Student: What is the target?

Tutor: It is a LysR-type helix-turn-helix protein from Chloroflexota bacteria, possibly just one domain of the full protein.

Student: The target sequence is: MELRQLISFYHVARLRSVSKAARTLELGQPTVTTHLRKLEDEFDIVLFDRIKRPIQLTSEGSTLLELVTPVIQAVDTLKNPKRTTASAEDHS

The starting binder, a 116-residue nanobody, is: EVQLVESGGGLVQAGGSLRLFCAASGFTLRRLGMAWLRQAPGKRREWVALIRFTGKTYYADSVKDRFTISRDNAKNTVSLQMNSLKPEDTAIYFCARRLLYGLDLWGQGTQVTVSS

Predicted structure:
């Protein structure tokens, strides 16, 4: 498991699109797809239901997203050290 | 509520066969790995068989070629076909769910007793 794989998963989950996540991350779509496959292999779970459009998380994918979200937020805080916590305090 | 319920255990003569079933409720078992474990009296719980989310299967050496793990997606069940049973196979058999790095849900277990 690598941080960049979790970041790819987080963006695909939020954007419901591999292509949009790839553009946002400045990655090729095959790279993002490989990150998702490696996470699935590591955790022995299916992350997305690909039958319908837009793609949707499975219940197992939603469980992983709940665990990954604070990790991504912590990384984002490290990258933006100024105190911009208004969204956290807006009773979201 | 998420649950696993094992069934199919019982008393059988050495050389006989049993099929165990594990019914899942509250989640879809085909999207994750499932395992069978067993615990003999006075022994630690040991793994027996694993089916990954991909369908690939793995077995402990002691049961290889005698036991077969399989999954029925329509019934949301996992089963363990046990052939050529030995007295050493006597144990409580547990079905377990893999989630992330571990086994996070077990059933109550089903007793298998193999008489010589």
């Amino acid at each position: 498991m690598e941080l960049r794989q979790l970041i790819s998963f987080y963006h695909v989950a939020r954007l419901r699109s591999v292509s949009k996540a790839a553009r946002t991350l400045e990655l090729g779509q095959p790279t993002v797809t490989t990150h998702l496959r490696k996470l699935e292999d590591e955790f022995d779970i299916v992350l997305f239901d690909r039958i319908k459009r837009p793609i949707q998380l499975t219940s197992e994918g939603s469980t992983l997203l709940e665990l990954v979200t604070p990790v991504i937020q912590a990384v984002d805080t490290l990258k933006n050290p100024k105190r911009t916590t208004a969204s956290a305090e807006d009773h979201s | 509520e998420v649950q696993l319920v094992e069934s199919g255990g019982g008393l059988v003569q050495a050389g006989g066969s049993l099929r165990l079933f594990c019914a899942a409720s509250g989640f879809t078992l085909r999207r994750l790995g499932m395992a069978w474990l067993r615990q003999a009296p006075g022994k630690r719980r040991e793994w027996v068989a694993l089916i990954r989310f991909t369908g690939k299967t793995y077995y402990a050496d002691s049961v290889k070629d005698r036991f077969t793990i399989s999954r029925d997606n329509a019934k949301n069940t996992v089963s363990l076909q046990m052939n050529s049973l030995k007295p050493e196979d006597t144990a409580i058999y547990f079905c377990a769910r893999r989630l992330l790095y571990g086994l996070d849900l077990w059933g109550q277990g089903t007793q298998v007793t193999v008489s010589s």

Which site are we looking at?

Tutor: It includes helical residues R37, E40 to F43, E60, T63, L64 and L67, and loop residues D44, I45, V46 and T58. Numbering runs sequentially along each chain, without an antibody scheme. All structures and effects here come from prediction, with no binding measured. Each step mutates the binder and is compared with the parent, the best design so far.

Student: The first step pairs R31->K in CDR1 with Y101->W in CDR3. What happens?

Tutor: The starting nanobody has no reliable placement on the target, so neither old residue has known partners. The double mutant is a poorer predicted binder. Its placement is also uncertain, leaving no contacts to explain why.

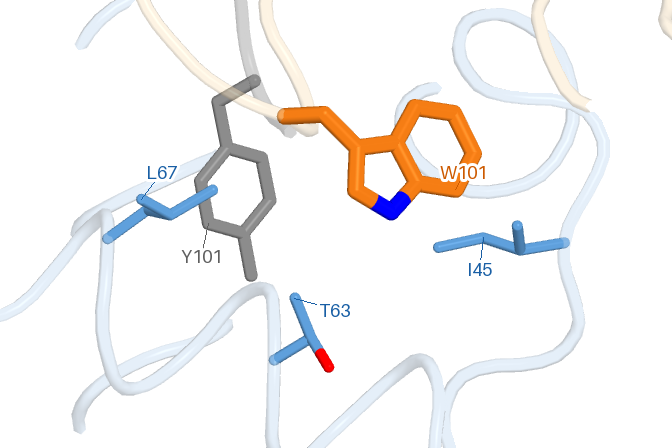
Y101->W near target I45, T63 and L67, with the old binder laid onto the new pose; close-ups show old side chains gray, new ones orange and target residues blue. The close-ups each come from a single predicted structure, whose polar contacts are dashed; the text follows the consensus of the predictions, so the two can differ.

Student: What about F27->M in CDR1?

Tutor: F27 has no assignable contacts either. Trading its ring for a flexible chain underperforms in silico, and the nanobody remains unplaced.

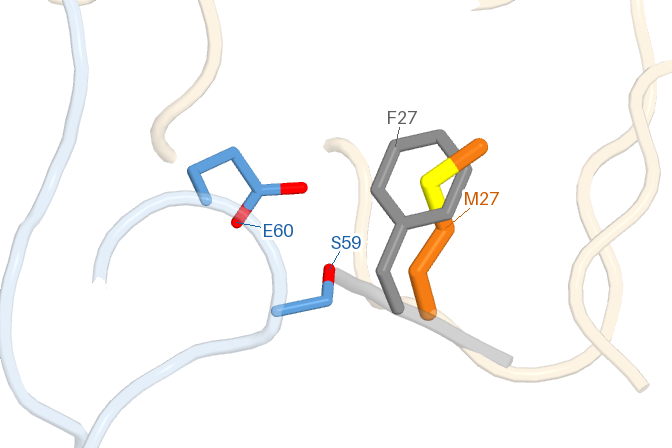
F27->M near target S59 and E60, with the old binder laid onto the new pose.

Student: And F53->P in CDR2 with Y101->L?

Tutor: Both aromatics lack dependable partners in the parent. Replacing them together is predicted to be deleterious. No clear pose emerges, and neither mutation can be singled out.

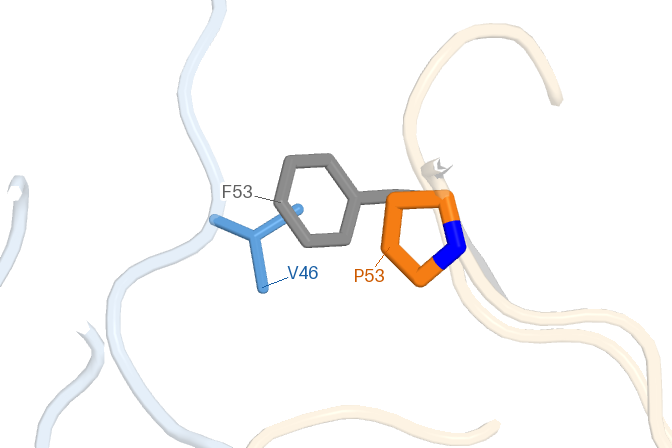
F53->P near target V46, with the old binder laid onto the new pose.

Student: Suppose those positions get F53->I and Y101->G instead.

Tutor: From the same unplaced parent, this pair is predicted to be about neutral. The pose stays doubtful, so the tie says little about either ring, and the starting design remains the parent.

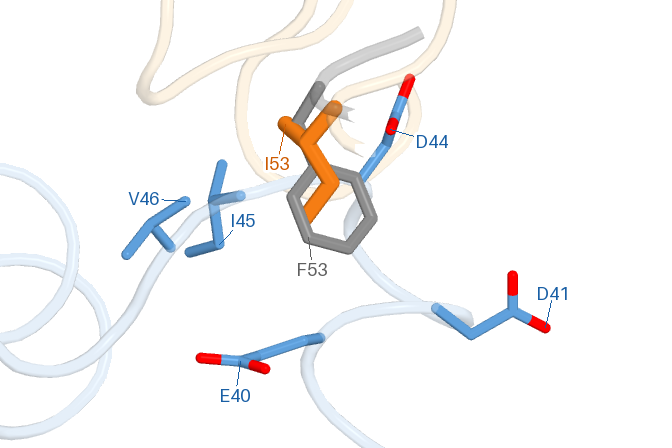
F53->I with target E40, D41, D44, I45 and V46.

Student: How does F53->M do alone?

Tutor: F53 still has no established contacts, and the methionine version is less likely to bind, by the model. With neither design placed reliably, the cause is unclear.

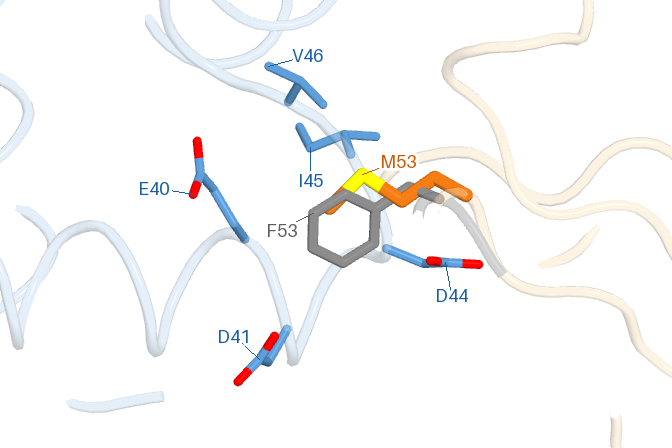
F53->M with target E40, D41, D44, I45 and V46.

Student: Next come R31->H and T54->N, in CDR1 and CDR2.

Tutor: Neither old residue has a defined partner. The pair is predicted to stabilize the complex and becomes the parent. A credible pose now appears: H31 lies against target V46 and T58, and its backbone hydrogen-bonds to that of V46. N54 makes no lasting contact. The compact ring may suit this loop better than a long arginine, though the two mutations are not tested separately.

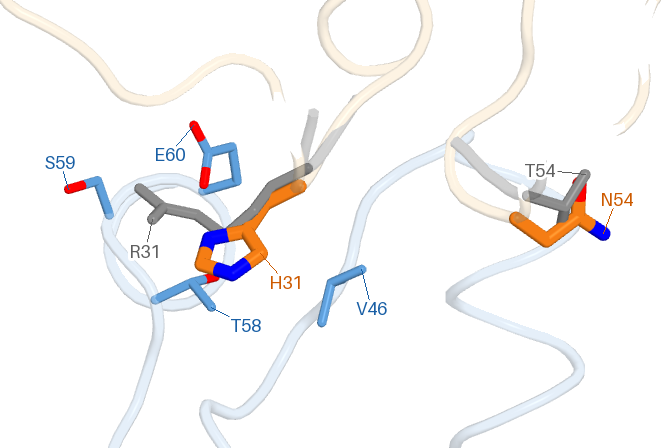
R31->H and T54->N, with target V46, T58, S59 and E60.

Student: What does R52->K do in CDR2?

Tutor: R52 forms a salt bridge with target D41, hydrogen-bonds to its backbone and rests against D44. Lysine is predicted to be deleterious, and the pose becomes uncertain again. Charge alone seems insufficient: arginine's flat guanidinium can donate hydrogen bonds over a wider span than lysine's amine.

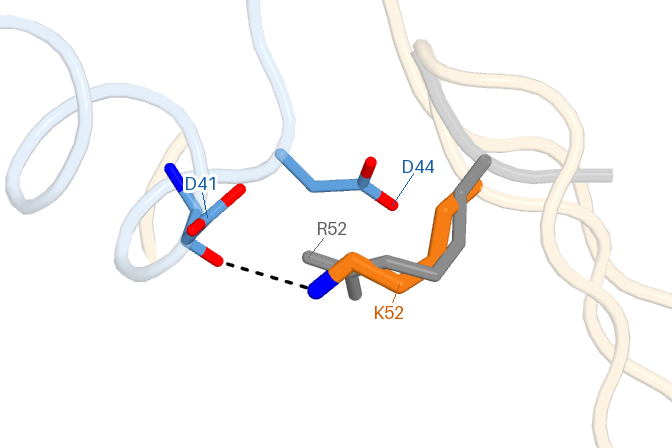
R52->K with target D41 and D44.

Student: And G102->R in CDR3?

Tutor: G102 has no persistent contact with the target. The mutant outperforms the parent in silico and replaces it. R102 has no persistent contact either, so the interface doesn't explain the gain. Added positive charge near an acidic site, or a less flexible loop, are possibilities.

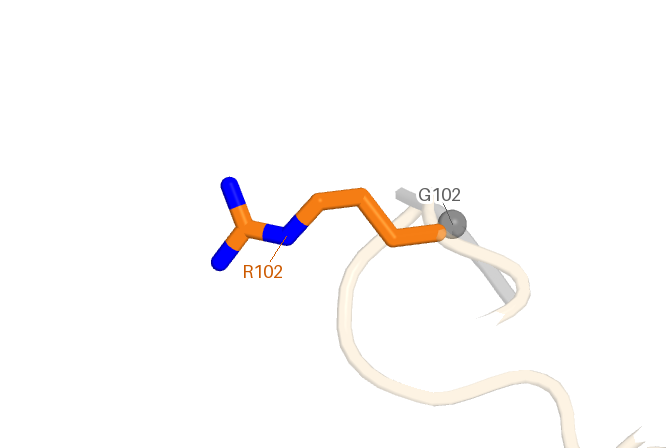
G102->R, with no target residue close enough to draw.

Student: With R102 in place, how does R52->K fare?

Tutor: R52 again holds target D41 by side chain and backbone while touching D44. The lysine variant is a poorer predicted binder. This time a pose survives, with K52 against D44, but both bonds to D41 are gone, which points to that grip as arginine's contribution.

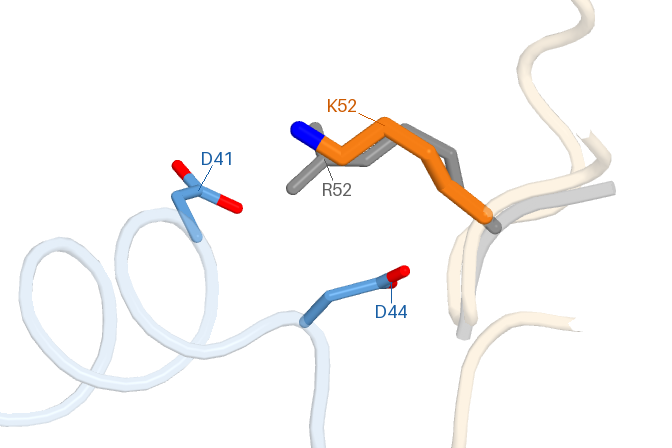
R52->K with target D41 and D44.

Student: What about Y101->L by itself?

Tutor: Y101 hydrogen-bonds to target E42 and leans on E42 and F43. Leucine is predicted to be beneficial and is carried forward. It keeps only the F43 contact, suggesting that a nonpolar neighbor for that ring matters more than the hydrogen bond. Its earlier appearance, alongside P53 in an unplaced parent, was evidently a poor guide to its effect here.

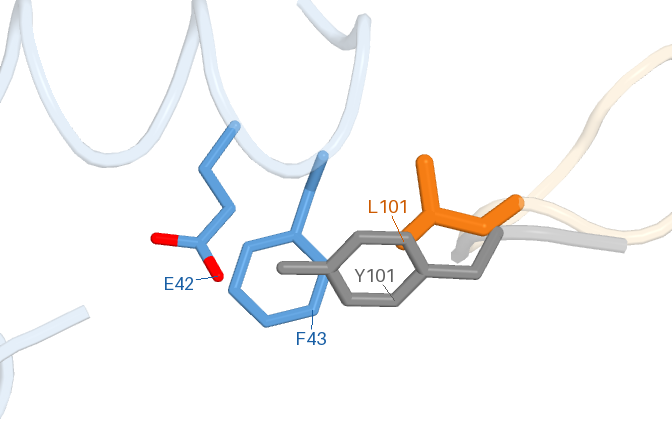
Y101->L with target E42 and F43.

Student: Now L29->V in CDR1, together with F53->Y.

Tutor: L29 has no regular partner. F53 lies across target E40, D41, D44 and I45, and its backbone hydrogen-bonds to D44. By the model, the double mutant is more likely to bind, so it becomes the parent. Y53 keeps those contacts and adds V46, while V29 stays out of the interface. Elsewhere, binder H31 gains contact with target E60, and binder R52 loses a salt bridge to D44. A ring with a polar tip plausibly suits this partly acidic surface, but V29 could contribute indirectly.

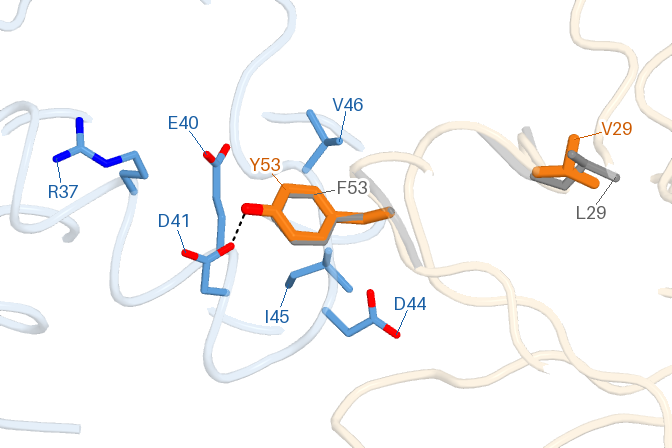
F53->Y and L29->V, with target R37, E40, D41, D44, I45 and V46.

Student: What if G33->N in CDR1 accompanies R52->K?

Tutor: G33 makes a backbone-to-backbone hydrogen bond with target D44, while R52 touches D44 and bonds to the D41 backbone. The pair is predicted to destabilize the complex severely, and no trustworthy pose remains. A side chain at 33 may crowd the close backbone approach, but K52 already fares poorly alone, so asparagine's share is unknown.

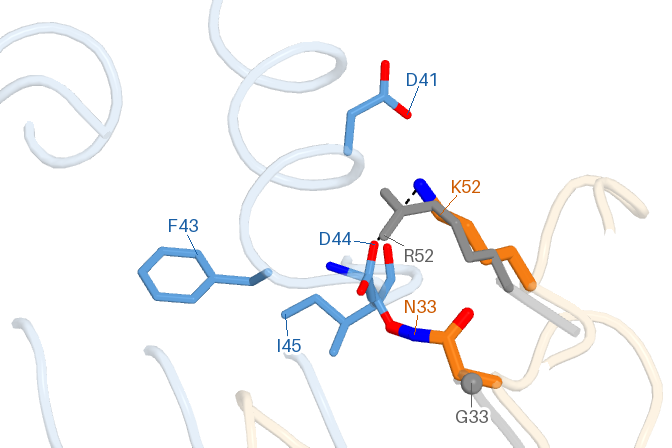
R52->K and G33->N, with target D41, F43, D44 and I45.

Student: How about Y53->W with L100->Y in CDR3?

Tutor: Y53 covers target E40, D41 and D44 through V46, and L100 sits against F43, T63 and L64. The larger pair underperforms in silico. Yet W53 adds a hydrogen bond to the target's E40 backbone, and Y100 reaches I45 and bonds to the backbones of E60 and L64. Binder R52 regains its D44 salt bridge, while binder L99 loses touch with E60. The bulk may shift CDR3 unfavorably, though the contacts don't settle it. More contacts need not mean a better design.

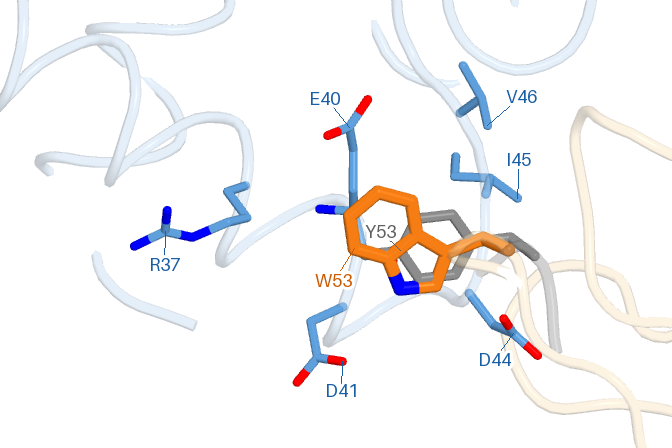
Y53->W with target R37, E40, D41, D44, I45 and V46.

Student: What happens with H31->F?

Tutor: H31 touches target V46, T58 and E60, with a hydrogen bond to E60 and the backbone pairing with V46. Phenylalanine is predicted to be roughly neutral, so the parent keeps histidine. F31 retains V46, T58 and the backbone bond, trading E60 for contact with D49. Either flat ring seems to serve, and the E60 bond looks dispensable.

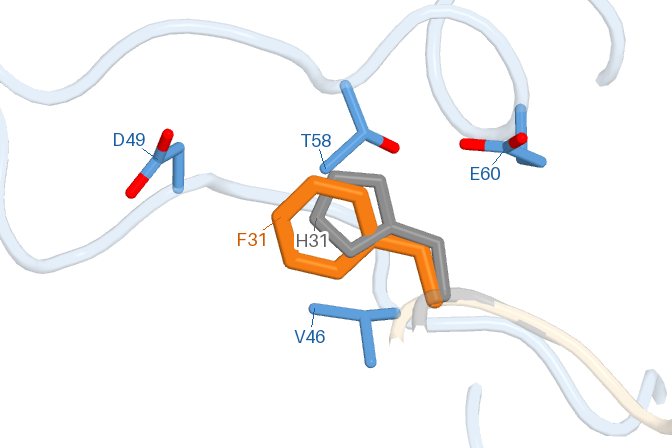
H31->F with target V46, D49, T58 and E60.

Student: And F27->P combined with R52->K?

Tutor: F27 only grazes target E60, and R52 has its D41 backbone bond and D44 contact. This is a far poorer predicted binder. P27 has no consistent partner, and K52 keeps only D44. Losing the D41 bond probably hurts, and proline may also distort CDR1, but the effects can't be separated.

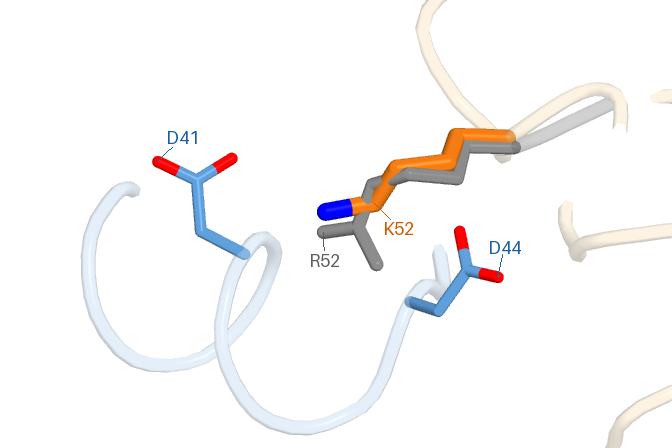
R52->K with target D41 and D44.

Student: What of H31->L with R98->A in CDR3?

Tutor: H31 meets target V46, T58 and E60, and R98 forms a salt bridge with D44. The combination is predicted to be strongly deleterious, and the nanobody's placement becomes unreliable. Alanine cannot pair with an aspartate, and leucine lacks the flat ring of histidine or phenylalanine. Either loss, or both, could be responsible.

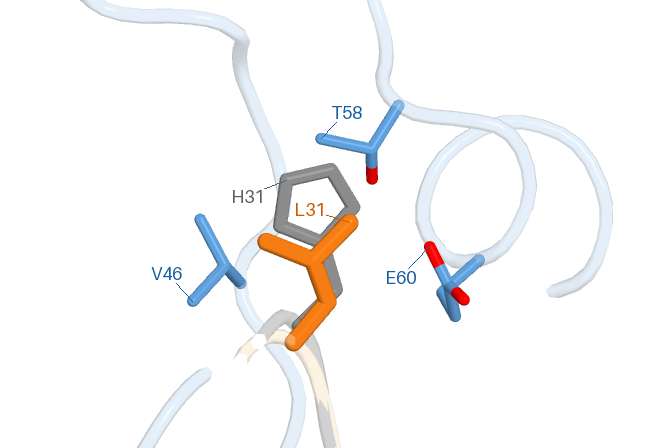
H31->L with target V46, T58 and E60.

Student: How does Y53->Q compare?

Tutor: Y53 spans target E40, D41, D44, I45 and V46. With glutamine, the design is less likely to bind, by the model. Q53 keeps the backbone bond to D44 and the contacts from D44 to V46, but loses E40 and D41. The ring's broad face is probably what bridges the helix end and the loop.

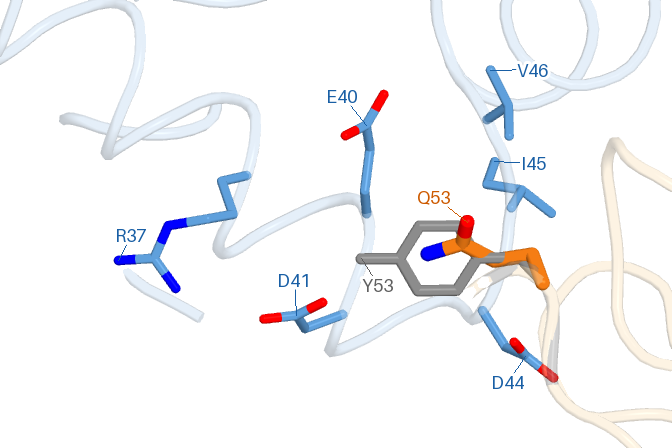
Y53->Q with target R37, E40, D41, D44, I45 and V46.

Student: And R30->S in CDR1?

Tutor: R30 just brushes target V46. The serine variant is a better predicted binder and is kept. S30 brushes V46 just as lightly, so the contacts offer no explanation. A small residue may simply help the loop settle beside binder H31.

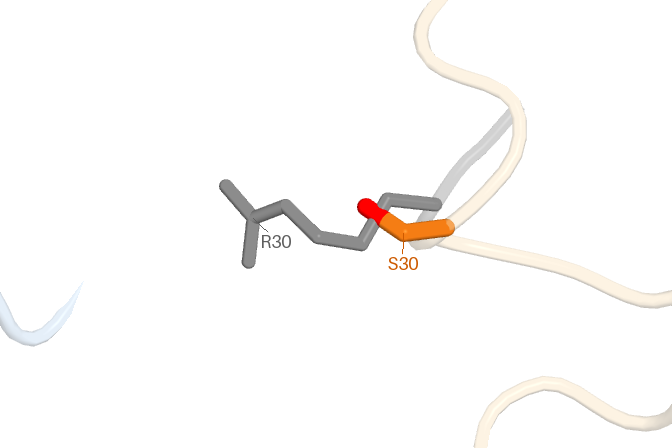
R30->S, with no target residue close enough to draw.

Student: Which design comes out best overall?

Tutor: That last one, carrying L29->V, R30->S, R31->H, F53->Y, T54->N, Y101->L and G102->R. It is a far better predicted binder than the start, with a confidently modelled interface.

Its sequence is: EVQLVESGGGLVQAGGSLRLFCAASGFTVSHLGMAWLRQAPGKRREWVALIRYNGKTYYADSVKDRFTISRDNAKNTVSLQMNSLKPEDTAIYFCARRLLLRLDLWGQGTQVTVSS

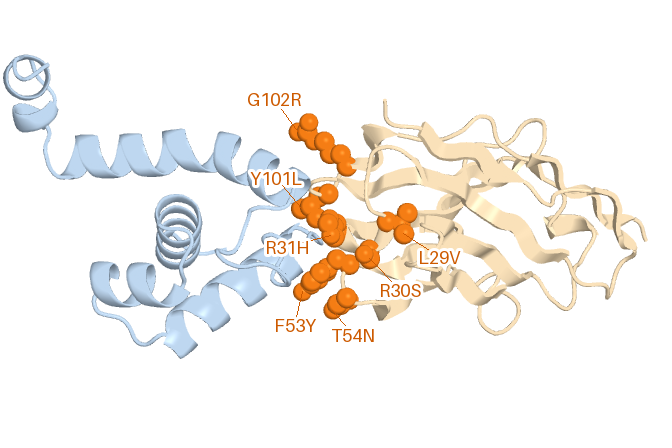
The final complex, with the target pale blue, the binder pale orange and side chains that differ from the start as orange spheres.

Student: So what does this target want from a binder?

Tutor: The predictions favor backbone pairing with the target's loop, binder 31 to V46 and binder G33 to D44, with a flat ring at 31, histidine or phenylalanine, against V46 and T58. For the acidic residues they favor arginines: binder R52 bonds to the side chain and backbone of D41, and binder R98 pairs with D44. Position 53 does best here with tyrosine, which spans target E40, D41 and D44 to V46 and, in the final design, bonds to the D41 backbone. Binder leucines supply the rest, with L100 against F43 and L64, L101 against F43, and L32 and L99 beside E60. Serine at 30 and arginine at 102 are also favored, for reasons the contacts don't reveal.

The clearest things to avoid are lysine at 52 and glutamine at 53. The predictions also disfavor enlarging 53 and 100 together. N33, P27, L31 and A98 deserve caution, though each appears only alongside another mutation.